Mutating a nanobody against the minor tail protein

The target was the minor tail protein: MSFEEVENARMIRTEHGHTPEPEFDQTWPDLVKLRWSAALIRDQTGLSVTVHEANYSIGGVQQTGCYSVHLRYGATSSASGPHSYDSAWTYLNGIRAGAQAVQNQ

The starting nanobody, numbered sequentially along the chain, was: QVQLVESGGGLVQPGGSLRLSCAASGFTLEEYLMTWVRQAPGKGPEWIAVIIDEDPITRTDSTKGRFTISRDNAKNTLYLQMTSLKPEDTALYYCAKFSFSYTSLAYRGPGTQVTVSS

Backbone model:
């Protein structure tokens, strides 16, 4: 298969045969794109990662496009943010890279 | 044990509506990306909707905005609301549990047949 054919033929094996799955789409809303990344992290690492809107107001001016990244482990949880889209994306990539480094040891 | 079972298909006239259901057991739907896929006679399968956490995404090019994916977490059930049905929507519809790993088995149900005919 060529490189392009492999990407376009994203099919996964199931007990009923192979089925297509959606590909990451840059045109999705920013929150949806961040939640895709969080779902990838949950699937690949088992970490309970979620993303939420974290908009806020300063002096009556609404600050939009802000996100928080939440980690849950056992009875404890932590939150990071508010993040811009780019900051949240980078933060999520750091979580994934760190978790994969531990798993590969 | 992971299981997905679809229902709600059947014979419907053009312009009609149907709501498909996908009952899940053995896992919690809201923790995973869930999709609806259809396979028309003589065609390859195509995904038509995905729900990411609380965010539904429907492929506009294939459904023209007529289909809506949703989830009821209390019932652990996924839905596909279909409206303005056309003969070209005739297909086997199934839900699938999306997987990012090519080495892990993803899951789909056996499907429910939707037939749109006069």

Every structure and outcome described here was computed, and none rests on a binding measurement.

The first variant combined L33->R in the nanobody's CDR1 with D53->L and I57->L in CDR2. L33 had rested against target W36 and A39, D53 had formed salt bridges with target R35 and R42, and I57 had touched target W28 and V32. The set was predicted to be strongly deleterious, so the starting design remained the reference, meaning the best design so far. No reliable binding mode emerged. Putting a charge against a nonpolar patch while removing the partner of target arginines could have been costly on both counts.

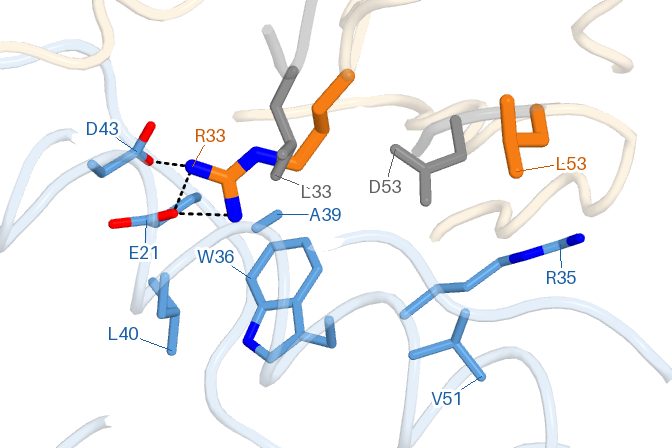
L33->R and D53->L are shown near target R35, W36 and A39, with old side chains gray, new ones orange and target residues blue. These views use one predicted model apiece and draw its polar contacts as dashes; the text goes by what most predictions agree on, which may be fewer bonds.

Next came T35->L in CDR1 and I52->N in CDR2. Binder T35 had touched target P22, while I52 had sat among target W28, R35 and W36. This pair was expected to hurt badly, and the complex could not be modelled with confidence. A polar amide was probably a poor replacement for isoleucine beside tryptophan rings, although the larger leucine may also have crowded the target proline.

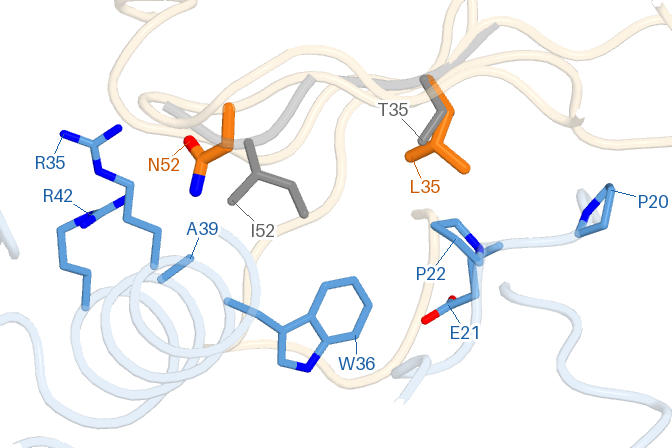
I52->N and T35->L are laid onto the reference pose, near target P22, R35 and W36.

Another variant carried E31->M and L33->N in CDR1 with F100->I in CDR3. The E31 backbone had hydrogen-bonded to target R42, and L33 had touched target W36 and A39. F100 had covered target W36, A39, L40 and D43, with a backbone hydrogen bond to the last. The prediction was strongly deleterious, with no dependable placement of the nanobody. L33 and F100 shared a face of the target helix, so the variant plausibly gave up too much nonpolar contact there.

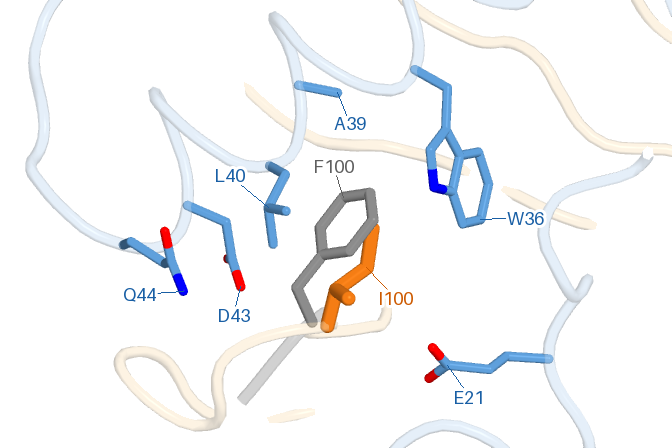
F100->I is shown with target W36, A39, L40 and D43.

I52->L was then paired with F98->R in CDR3. I52 had contacted target W28, R35 and W36, and the F98 ring had lain against target E21, P22 and W36. The variant was expected to hurt, and its binding mode was uncertain. Arginine might in principle pair with target E21, but it may have been a poor substitute for a ring beside proline and tryptophan.

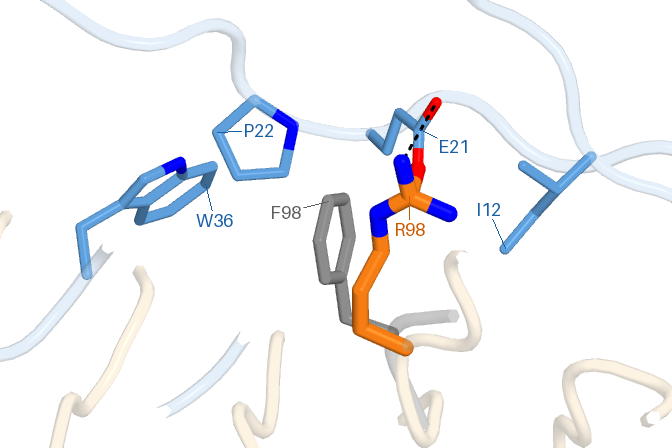
F98->R is shown with target I12, E21, P22 and W36.

V50->M, E54->W and D55->W all fell in CDR2. V50 had touched target P22, E54 had only grazed target R35, and D55 had formed a salt bridge with that arginine while contacting target V32. Together they were predicted to be highly deleterious. There was no trustworthy complex to inspect, but the added bulk and the loss of negative charge near target R35 were both possible causes.

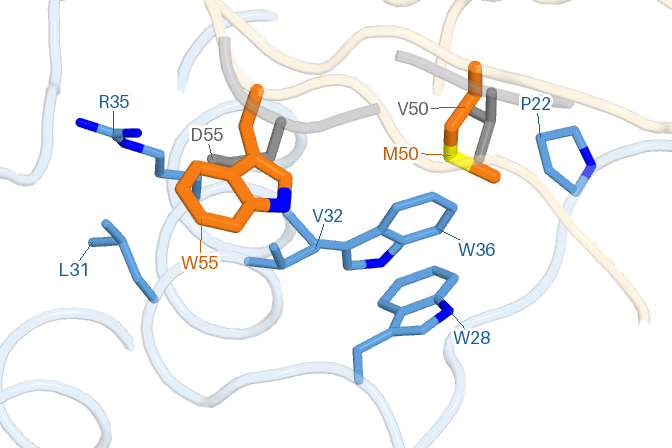
D55->W and V50->M are shown with target P22, V32 and R35.

The following variant joined I52->L to A106->K in CDR3. I52 had packed against target W28, R35 and W36, whereas A106 had just brushed target I12 through E15. The combination was predicted to be deleterious. In a shifted pose, K106 made a salt bridge with target E21 and S99 hydrogen-bonded to target D43, but L52 missed target W28 and framework Y94 left target T19. The new polar contacts apparently did not make up for the altered fit.

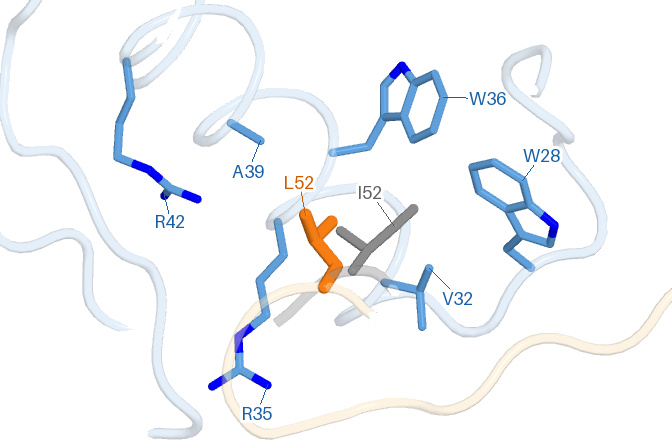
I52->L is shown with target W28, R35 and W36.

D55->S in CDR2 was tried with T103->R in CDR3. D55 had contacted target V32 and paired with target R35, while T103 had no consistent partner. This variant was expected to help and became the reference. S55 hydrogen-bonded to target R35, and R103 only skimmed target E21. The nanobody shifted, bringing framework R108 against target I12 while separating D53 from target R35 and Y94 from target T19. A small neutral hydrogen-bonding group seemed sufficient at position 55, though the benefit could not be assigned to either mutation.

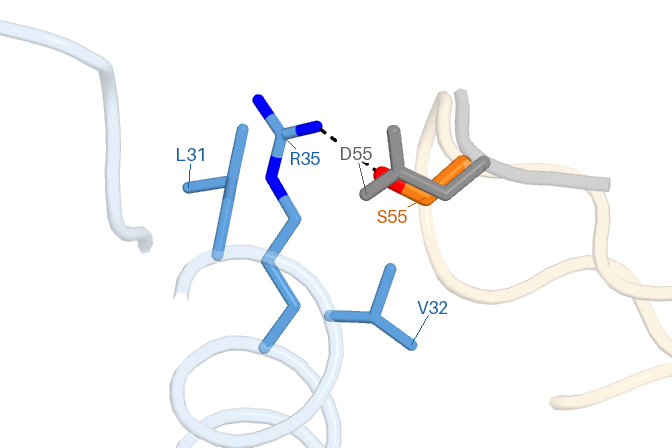
D55->S is shown with target L31, V32 and R35.

On that background came E31->G in CDR1 and A106->S in CDR3. By then E31 had no stable contact, and A106 lay against target M1. The pair was predicted to be beneficial, and both were carried forward. The G31 backbone hydrogen-bonded to target R42, while S106 had no regular partner. As the pose moved, framework E46 met target H18 and W47 made a backbone hydrogen bond with target T19. Contacts from T35, I52 and R108 to target P22, W28 and I12, respectively, were lost. Glycine's flexibility may have helped present the backbone to the arginine, but it was not tested alone.

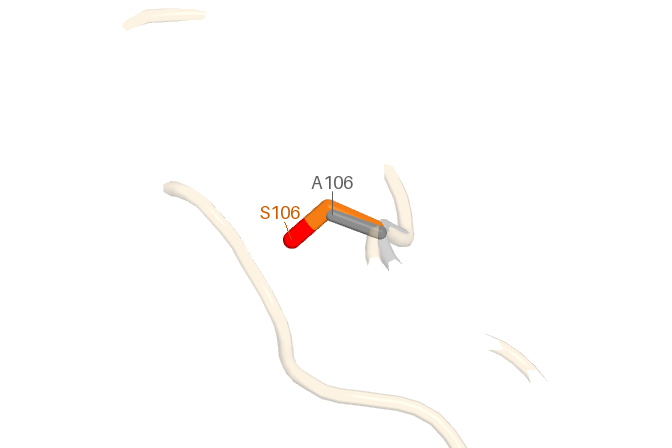
A106->S is shown with the old binder laid onto the new pose and no target residue close enough to draw.

I57->V in CDR2 and S104->G in CDR3 each shortened a side chain. I57 had touched target W28 and V32, and S104 had made only glancing contact with target E21. The result was predicted to be neutral, leaving the reference unchanged. V57 kept target W28 but not V32. A shift restored T35 to target P22 and I52 to target W28, while undoing the recent E46 and W47 contacts, so gains and losses may have balanced.

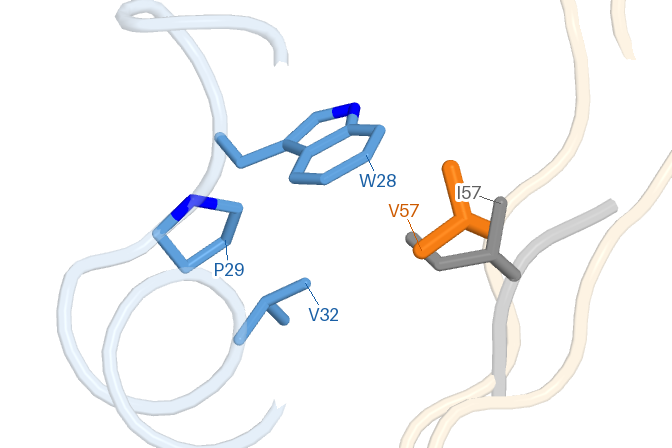
I57->V is shown with target W28, P29 and V32.

I52->F, S55->D and I57->L were combined in CDR2. I52 had lain against target R35 and W36, S55 had hydrogen-bonded to target R35, and I57 had touched target W28 and V32. They were expected to hurt severely, and no convincing pose was found. Aspartate at 55 had been compatible with the starting complex, which cast more suspicion on the reshaped hydrophobic residues, particularly the bulky F52.

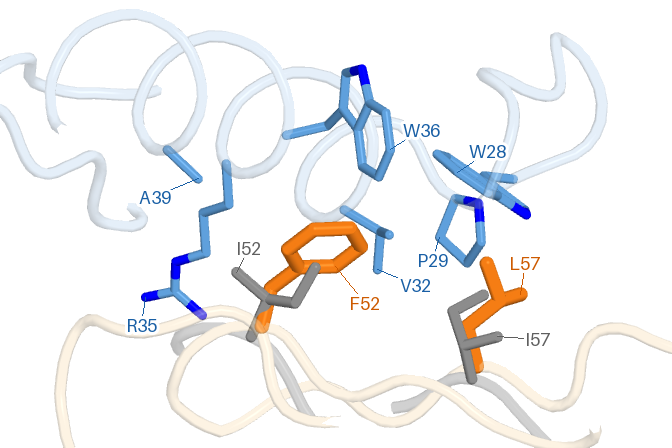
I52->F and I57->L are shown with target W28, V32, R35 and W36.

The next variant put I57->V together with F98->Y and Y102->L in CDR3. I57 had contacted target W28 and V32, F98 had touched target E21, P22 and W36, and Y102 had lacked a steady partner. Predicted to be beneficial, this set became the reference. L102 settled against target M1, E5 and V6, with a backbone hydrogen bond to target R13. V57 kept target W28, and Y98 kept target E21 and P22. In the shifted pose, K97 formed a salt bridge with target E5, S104 hydrogen-bonded to target R13 and I52 regained target W28, while E46 and W47 released target H18 and T19. Closer engagement of the target's N-terminal region was a likely reason, although no single mutation could be credited.

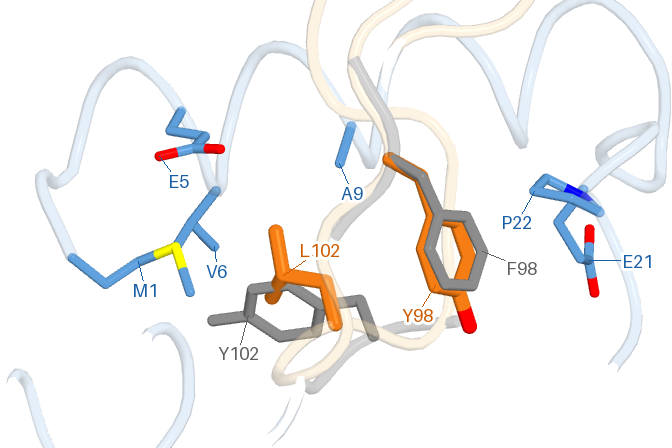
F98->Y and Y102->L are shown near target M1, E5, V6, E21 and P22, with the old binder laid onto the new pose.

Y98->I and S104->W followed, both in CDR3. Y98 had rested on target E21 and P22, and S104 had hydrogen-bonded to target R13. The pair was expected to hurt. W104 lay against target R13 and T19 and made a backbone hydrogen bond to target E21, but I98 reached only target P22. W47 also lost its hydrogen bond to the target E21 backbone, and L105 left target T19. Losing the ring at 98 or crowding the neighbours of 104 may have spoiled the fit along this target loop.

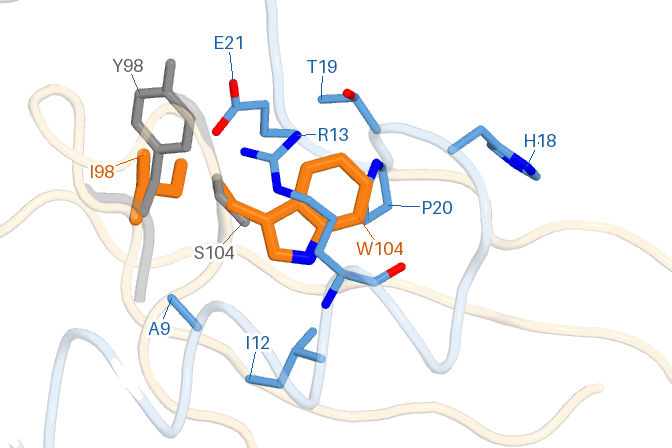
S104->W and Y98->I are shown with target R13, T19, P20 and E21.

G31->A and T35->R in CDR1 were tried with I52->L. G31 had bonded through its backbone to target R42, T35 had scarcely reached target P22, and I52 had contacted target W28, R35 and W36. The predicted effect was strongly deleterious. A31 kept the backbone bond, and the new binder arginine formed a salt bridge with target E21 and a hydrogen bond to the target P20 backbone. However, the pose moved, and despite other gains, L52 lost target W28, L33 lost target W36 and K97 lost target E5. Accommodating a long arginine may have pushed the nanobody off its more useful contacts.

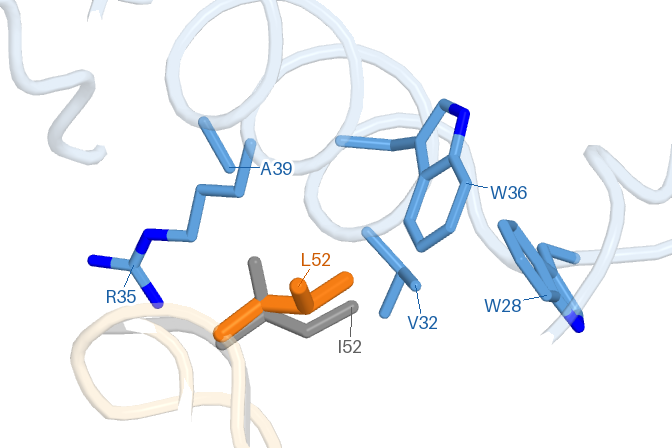
I52->L is shown among target W28, V32, R35 and W36.

S101->T and S104->G changed CDR3 serines. S101 had hydrogen-bonded to target D43 through both backbone and side chain, and S104 to target R13. The variant was predicted to be neutral and was not kept. T101 preserved the bonds to target D43, presumably helped by retaining a hydroxyl, and also touched target M1. G104 only brushed target R13 and T19, suggesting that its former hydrogen bond was dispensable or compensated.

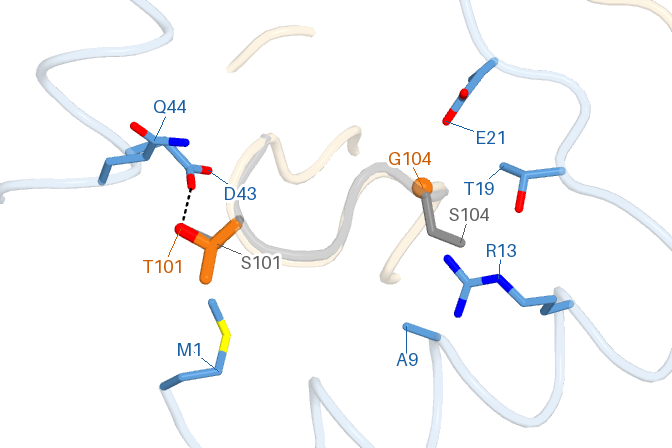
S101->T and S104->G are shown with target M1, R13, T19 and D43.

G31->E, Y98->F and S106->A restored starting residues. G31 had bonded to target R42, Y98 had touched target E21 and P22, and S106 by then lay against target E5 and hydrogen-bonded to it. The reversions were expected to hurt. Neither E31 nor A106 held a stable contact, and F98 touched target E21 and W36. With the pose shifted, K97 lost its salt bridge to target E5 and L102 left target M1 and E5, so a looser hold on the target's N-terminus probably contributed.

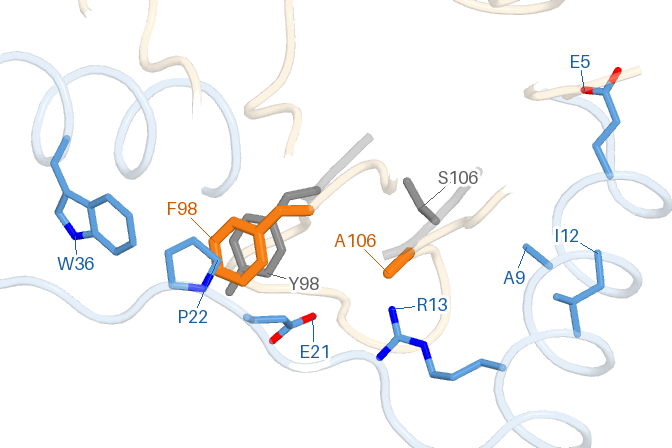
Y98->F and S106->A are shown with target E5, E21, P22 and W36.

V50->F in CDR2 came with S106->E in CDR3. V50 had touched target P22, and S106 had hydrogen-bonded to target E5. The prediction was neutral, and the reference stood. F50 spread across target P22, W28 and V32, while E106 hardly touched target M1. The pose rearranged, taking I52 and V57 off target W28 and bringing Y98 onto target W36. The larger ring may have mostly replaced packing that its neighbours had supplied.

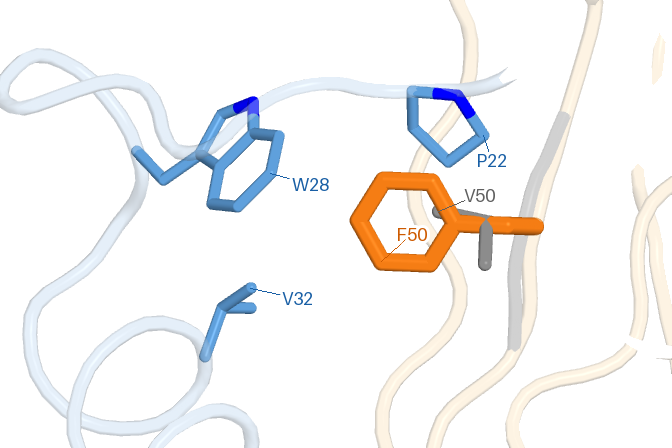
V50->F is shown near target P22, W28 and V32, with the old binder laid onto the new pose.

G31->Y in CDR1 was combined with R103->G and S106->A in CDR3. G31 and S106 had hydrogen-bonded to target R42 and E5, respectively, and R103 had lightly touched target R13 and E21. This set was predicted to be deleterious. Y31 and A106 found no steady partners, G103 grazed target E21, and K97 and L102 again lost target E5. The resemblance to the reversion variant pointed to the loss of G31, S106 or both.

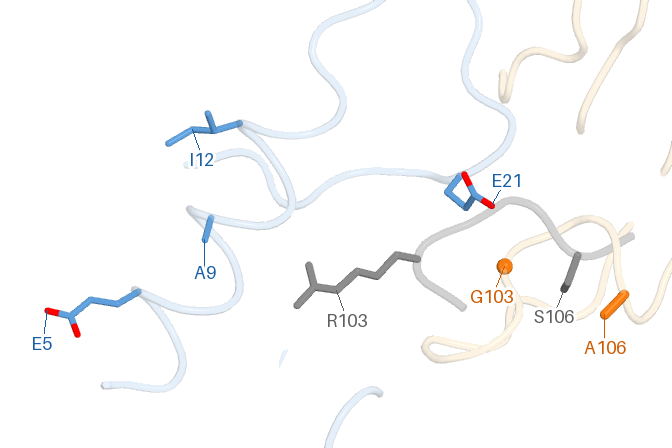
S106->A and R103->G are shown with target E5, A9, I12 and E21.

I52->L was also paired with S104->D. I52 had sat against target W28, R35 and W36, and S104 had hydrogen-bonded to target R13. The mutations were expected to hurt greatly. L52 again missed target W28, D104 lay near the similarly charged target D43, and both K97 and S106 lost target E5. Since glycine at 104 had appeared in neutral variants, charge repulsion seemed a likelier contributor than the missing serine.

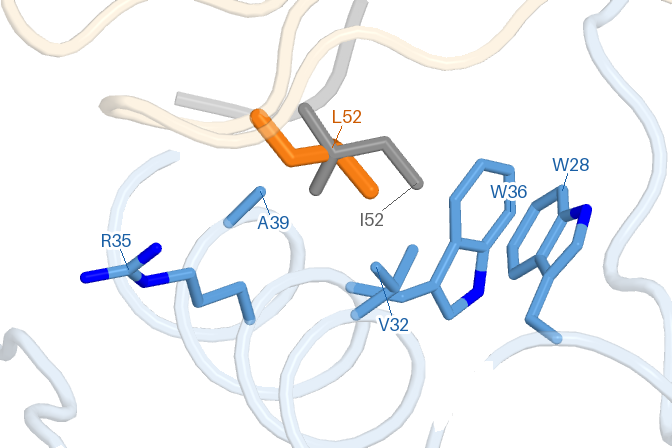
I52->L is shown beside target W28, R35, W36 and A39.

The best design overall carried E31->G, D55->S, I57->V, F98->Y, Y102->L, T103->R and A106->S. It was predicted to be far better than the start, with a confidently modelled interface, and its sequence was: QVQLVESGGGLVQPGGSLRLSCAASGFTLEGYLMTWVRQAPGKGPEWIAVIIDESPVTRTDSTKGRFTISRDNAKNTLYLQMTSLKPEDTALYYCAKYSFSLRSLSYRGPGTQVTVSS

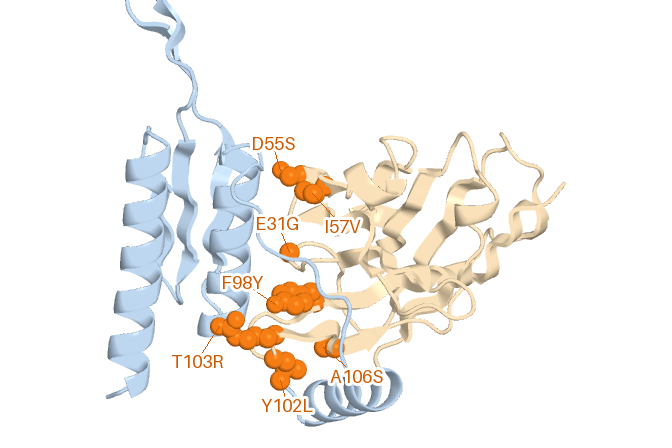
The whole final complex is shown with the target pale blue, the binder pale orange and side chains that differ from the start as orange spheres.

The predictions favored hydrophobic cover for target W28 and the helix around target W36, supplied by binder L33, I52, F100 and valine or isoleucine at 57. Every variant that replaced I52 fared worse, even with leucine, although each carried other mutations and its contact with target W28 was not always needed. Around that patch, the preferred design had glycine at 31 and acidic or small polar residues at 53 to 55 facing target R35 and R42, plus a hydroxyl at 101 for target D43.

The target loop from P20 to P22 was held by framework V37, P45 and W47, a hydrophobic residue at 50 and an aromatic ring at 98. At the target's N-terminus, the predictions favored aliphatic L102, with positively charged K97 and polar S106 meeting target E5, though glutamate at 106 was tolerated alongside V50->F. They disfavored combinations that put polar residues at 33, larger ones at 31 or 35, tryptophans at 54, 55 or 104, or an acid near target D43. New salt bridges to target E21 did not rescue variants that disturbed the surrounding fit.